A phenylalanine sits on a helix of the target, an SIS domain-containing protein from Coprobacillaceae, with a leucine one turn before it and an isoleucine one turn after. Together they form a nonpolar ridge, with charged side chains close by.

Target sequence: MKEDYQKTVDFTANLFDLDELRHIVQAMKKAKQIDVYTSAGNIYFAENFKFQMQEIGVNVNVPLEEYQQRLTASIGDKRHFAIMISFQGRGILSDILPRIIKERGSKLLLISAYDFDLKDLKPDYRLYISHHENHYKKISSYSTRLSILFILDILYTCYFETNYDDNVKKKINYYDLIDKYNK

Starting minibinder, 66 residues: MKFSEEEFEEEKEALDYLIDNVEDRMKKARAKGADEDDEDLKELNRLLRALKRAQRRLRELRRQNQ

The ridge consists of target Leu146, Phe150 and Ile154, and the binder meets the site with an N-terminal loop and two helices. Each round makes one or two substitutions in the parent, the best design so far. All structures and outcomes here come from prediction, and none has been measured.

## Round 1: F3V

Binder Phe3, in the N-terminal loop, rests against target Arg145 and Leu146. With F3V, the design underperforms the parent in silico, and the substitution is dropped. The variant has no reliable predicted pose. Valine is probably too short to replace a ring that covers both a leucine and the aliphatic stem of an arginine.

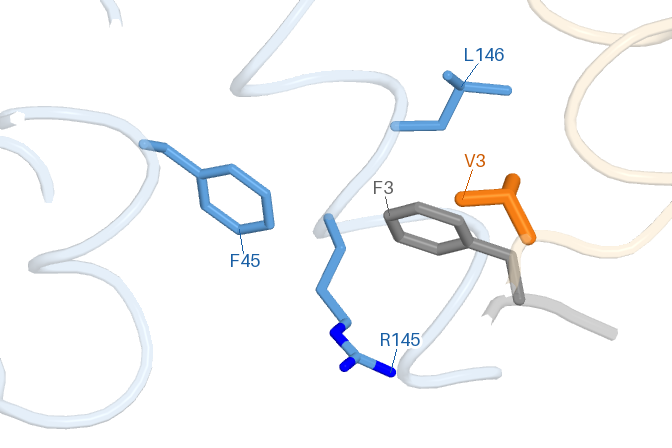
F3V beside target Phe45, Arg145 and Leu146, with the old side chain in gray, the new one in orange and target residues in blue. Dashes in these pictures mark polar contacts in a single prediction; the discussion ignores those that don't recur across predictions.

## Round 2: L58V

L58V shortens a side chain on binder helix 2 that touches target Leu146 and Phe150. The variant underperforms in silico and is set aside. It cannot be placed on the target with confidence. Valine has less reach than leucine, and its beta branching suits a helix less well, so either property could contribute.

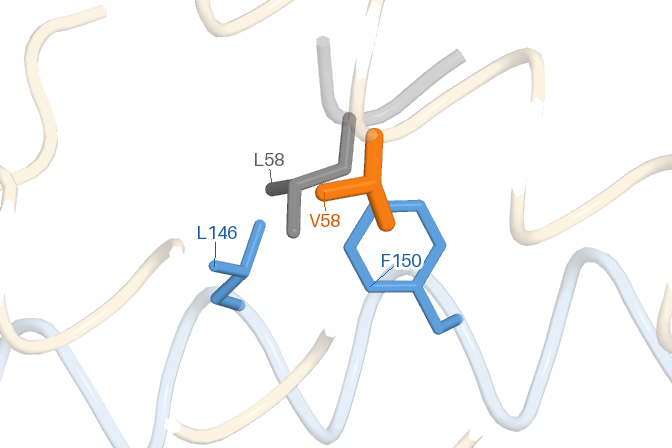
L58V with target Leu146 and Phe150.

## Round 3: E13M

On binder helix 1, Glu13 forms a salt bridge with target Lys137, and E13M removes its charge. The result is about level with the parent in silico, so glutamate stays. Methionine lies against target Tyr5 and Thr8 instead, and this packing may roughly repay the lost ion pair.

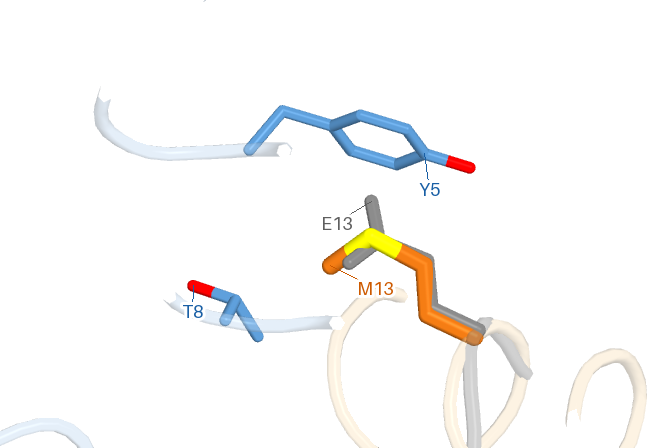
E13M near target Tyr5 and Thr8, with the old binder overlaid on the new pose.

## Round 4: F3L

F3L puts leucine in place of the binder loop ring that lies on target Arg145 and Leu146. In silico it underperforms, and the parent keeps Phe3. No dependable pose emerges. Since leucine and valine are both hydrophobic, the position seems to need something more, perhaps the size or flat face of the ring.

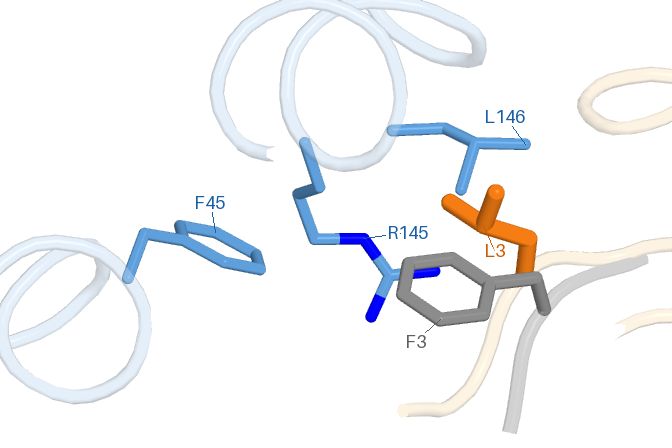
F3L overlaid on the parent's pose, with target Phe45, Arg145 and Leu146.

## Round 5: L51P

Binder Leu51 contacts target Ile154 from helix 2. Its substitution, L51P, underperforms in silico and is discarded. The prediction settles on no trustworthy arrangement of the two chains. Proline lacks the amide hydrogen that a helix uses for backbone bonding, so it may distort helix 2 as well as remove leucine's packing.

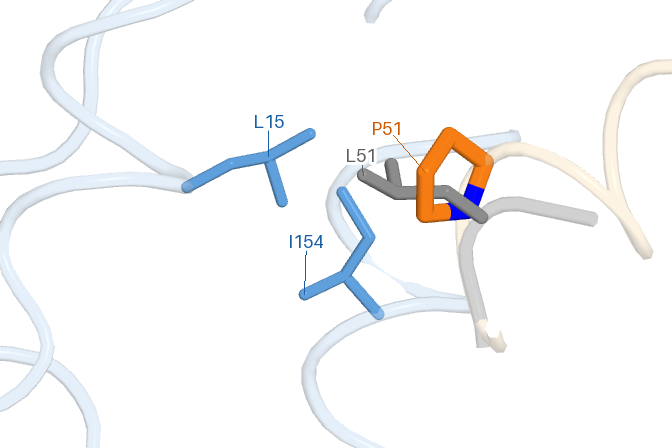
L51P with the target's Leu15 and Ile154.

## Round 6: S4T and E10I

S4T changes a binder loop residue with no consistent target contact, while E10I replaces a helix 1 glutamate that only grazes target Ser143. Together they outperform the parent by a wide margin in silico, and both are carried forward.

Thr4 still has no regular partner, but Ile10 packs against target Tyr5 and Thr8. Elsewhere, binder Arg46 gains contact with target Glu161, and binder Glu11 loses contact with target Phe150. New nonpolar packing at position 10 is a plausible explanation, although neither substitution is tested alone and the credit belongs to the pair.

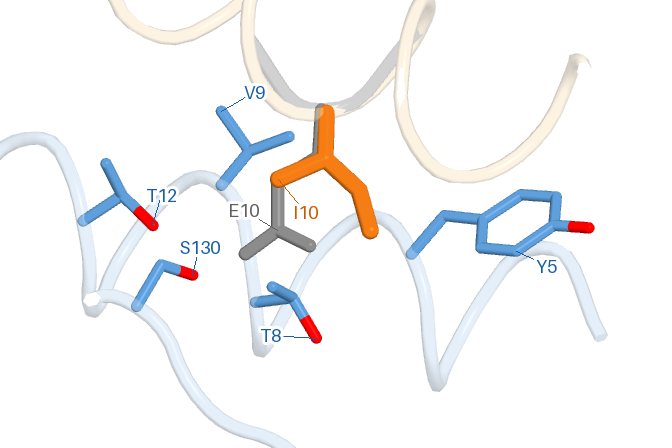
E10I among target Tyr5, Thr8, Val9, Thr12 and Ser130, with the old binder overlaid on the new pose.

## Round 7: Y17K

Tyr17 on binder helix 1 leans on target Ala13. The Y17K variant outperforms in silico and becomes the parent. Lysine keeps the Ala13 contact, adds target Val9 and forms a salt bridge with target Asp10. It probably suits this mixed surface because its methylene groups can cover small nonpolar residues while its tip reaches the carboxylate.

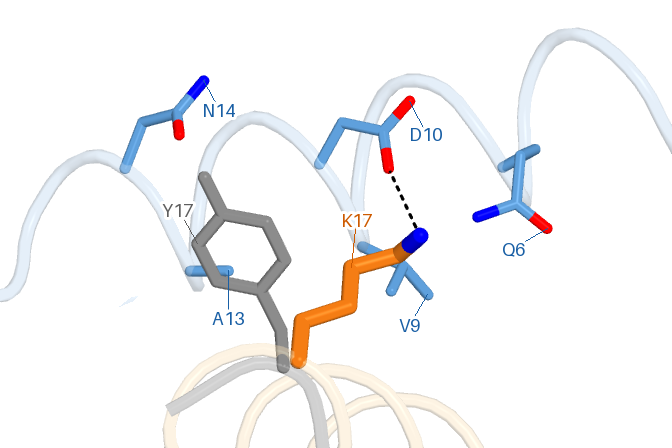
Y17K with target Gln6, Val9, Asp10, Ala13 and Asn14.

## Round 8: R57H

In the current parent, Arg57 on binder helix 2 lies against target Asp153 and forms a salt bridge with it. R57H outperforms this parent in silico and is retained.

Histidine still touches Asp153, now with a hydrogen bond, and binder Glu7 recovers the salt bridge to target Arg145 seen in the starting design. A compact side chain may serve the aspartate with less loss of flexibility than arginine, though the contacts alone do not settle the cause.

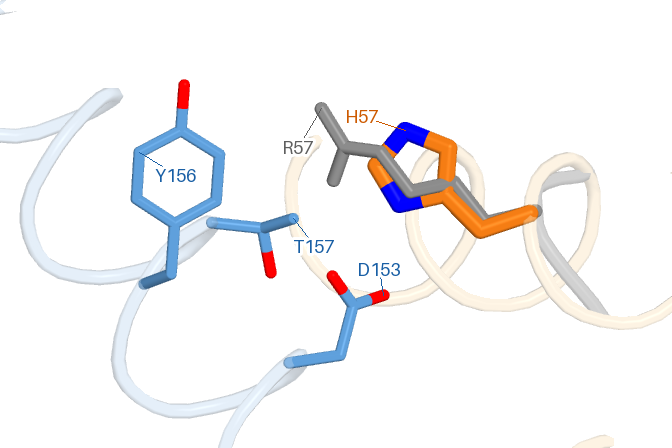
R57H beside target Asp153, Tyr156 and Thr157.

## Round 9: K17Q

K17Q neutralizes the binder lysine that pairs with target Asp10 and touches Ala13. The variant roughly matches the parent in silico, and Lys17 remains. Glutamine hydrogen bonds to Asp10 and keeps the Ala13 contact, while binder Asn21 loses touch with target Leu18. Taken with Y17K, this suggests that a polar link to Asp10 matters more than a full positive charge.

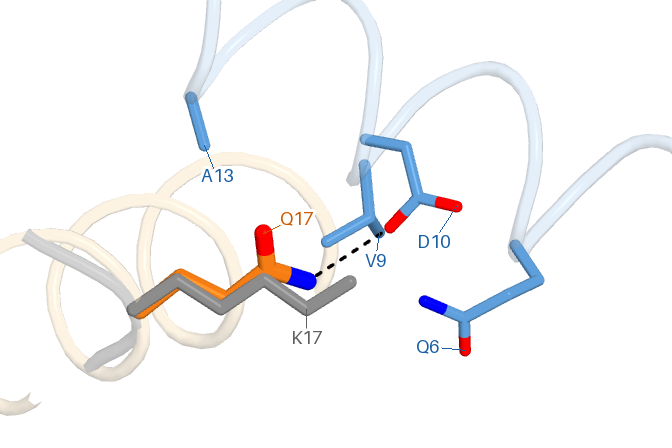
K17Q with target Gln6, Val9, Asp10 and Ala13.

## Round 10: A50L

Binder Ala50, on helix 2, sits against target Thr157, Cys158 and Glu161 and makes a backbone hydrogen bond to Thr157. A50L underperforms severely in silico, leaving the parent unchanged. No convincing complex is predicted. The helices probably approach so closely here that a methyl group fits where leucine would force them apart.

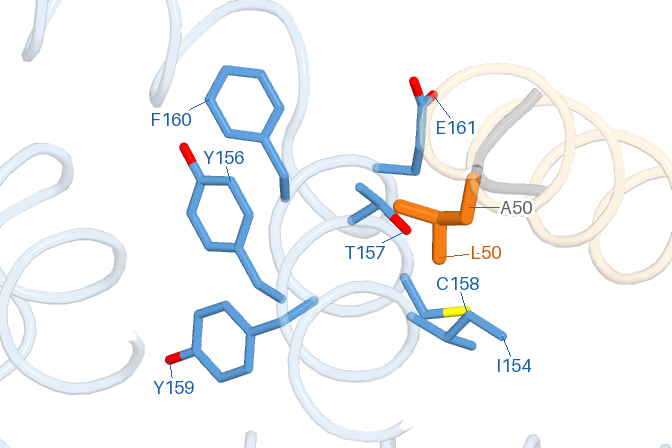
A50L overlaid on the parent's pose, with target residues including Ile154, Thr157, Cys158 and Glu161.

## Round 11: A50D

A50D puts a carboxylate on the same binder alanine, facing target Thr157, Cys158 and Glu161. This variant also underperforms by a large margin in silico and is rejected. Its pose is uncertain. Like leucine, aspartate is larger than alanine, so crowding could explain both results, and burying a negative charge near Glu161 may add a further cost.

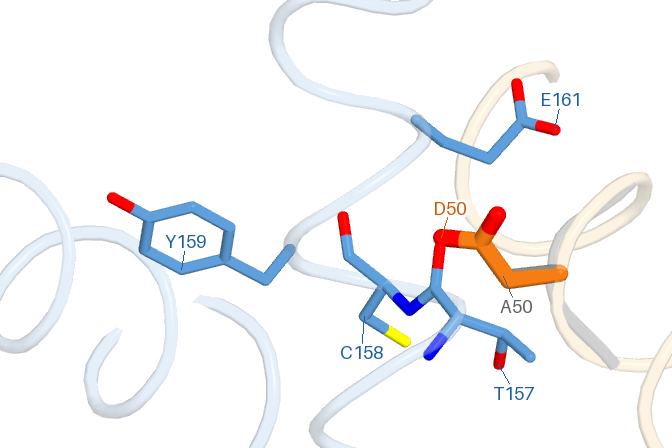
A50D overlaid on the parent's pose, with target Thr157, Cys158, Tyr159 and Glu161.

## Round 12: E43H and R46K

Both substitutions fall on binder helix 2. E43H replaces a glutamate that touches and pairs with target Arg22, and R46K replaces an arginine resting on target Glu161. In silico the pair performs about as well as the parent, and neither is adopted.

His43 stays against Arg22 without the salt bridge, and Lys46 stays against Glu161. Binder Glu6 loses contact with target Tyr5, while binder Arg25 is no longer close to the like charge of target Arg22. These losses and gains may cancel, or the positions may simply be tolerant.

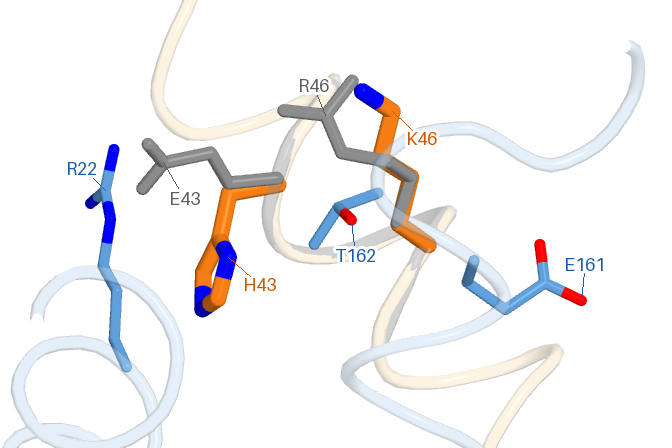
E43H and R46K with target Arg22, Glu161 and Thr162.

## Round 13: L15D and A50D

L15D alters a binder helix 1 leucine that contacts target Phe150, and A50D again alters the alanine facing target Thr157, Cys158 and Glu161. The combination greatly underperforms in silico and is not kept. It yields no reliable pose. A charge beside Phe150 is plausibly unfavorable, but A50D already causes a large drop by itself, so the effect of L15D is unknown.

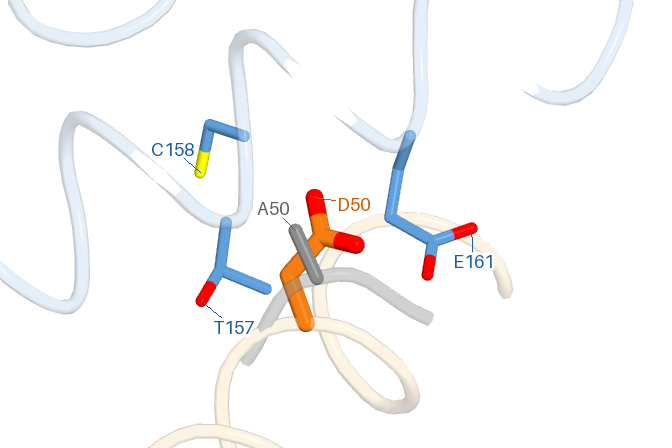
A50D with target Thr157, Cys158 and Glu161.

## Round 14: F3D

F3D exchanges the binder ring on target Arg145 and Leu146 for a short acid. The design underperforms heavily in silico, so Phe3 stays.

Asp3 forms no salt bridge with Arg145 and merely brushes target Asn134. Binder Met1 leaves target Phe45, and target Arg145 loses both its backbone hydrogen bond with binder Lys2 and its salt bridge with binder Glu7. Binder Thr4 and Phe8 gain contact with target Tyr142. All three substitutions at this position are consistent with the ring anchoring the loop.

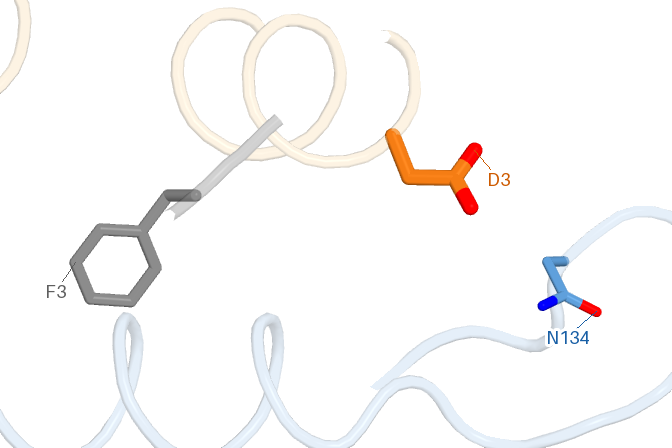
F3D near target Asn134, with the old binder overlaid on the new pose.

## Round 15: L15Y

L15Y places an aromatic ring where binder Leu15 meets target Phe150. In silico the variant underperforms sharply, and the parent stands.

Tyrosine touches target Phe150 and Ile154, binder Leu18 reaches Phe150, and binder Arg53 gains a hydrogen bond to target Tyr164. However, binder Lys2 and Glu11 lose their hydrogen bonds to target Arg145 and Ser130, respectively, and binder Glu6 leaves target Tyr5. The larger ring may shift the binder, adding local contacts at the expense of the overall fit.

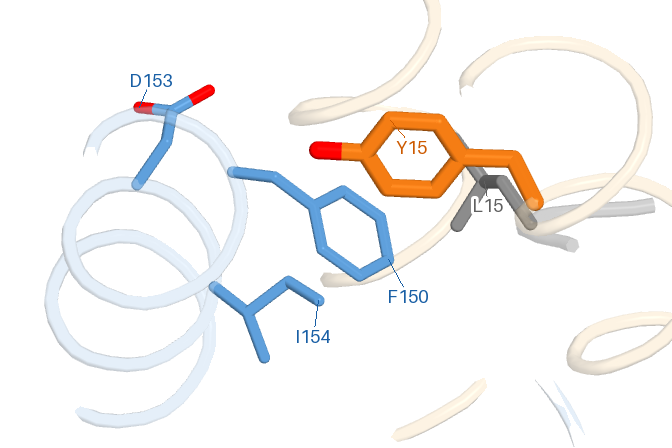
L15Y beside target Phe150, Asp153 and Ile154.

## What the target wants

The best design is the parent from round 8, which carries S4T, E10I, Y17K and R57H. It far outperforms the starting design in silico, and its interface is predicted with confidence.

Final sequence: MKFTEEEFEIEKEALDKLIDNVEDRMKKARAKGADEDDEDLKELNRLLRALKRAQRHLRELRRQNQ

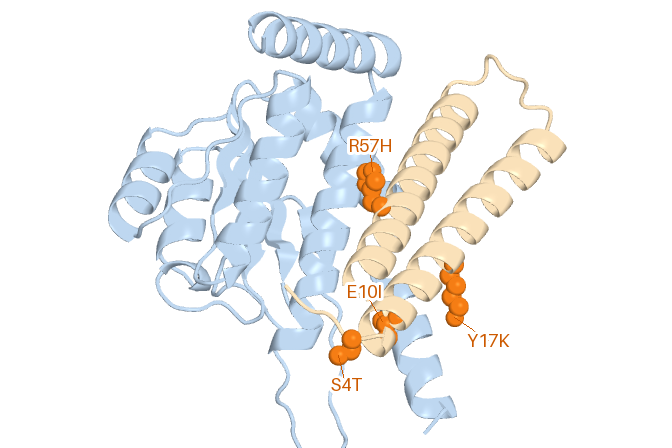
The whole final complex, with the target in pale blue, the binder in pale orange and side chains that differ from the start as orange spheres.

The predictions favor closely fitted nonpolar side chains along the target's ridge. These are binder Phe3 over target Arg145 and Leu146, and leucines at binder positions 15, 51 and 58 against target Phe150, Ile154 and Leu146, respectively. They also favor a small residue, alanine, at binder position 50, next to target Thr157 and Cys158. Binder Ile10, introduced together with Thr4, extends the packing to target Tyr5, Thr8 and Val9.

Around this core, the predictions favor polar partners for the target's aspartates: lysine or glutamine at binder position 17 for Asp10, and histidine at binder position 57 for Asp153. Binder positions 13, 43 and 46 appear to tolerate the substitutions tried. The binder changes to avoid, on this computed evidence, are a smaller aliphatic or acidic residue at 3, tyrosine at 15, added bulk or negative charge at 50, proline at 51 and valine at 58.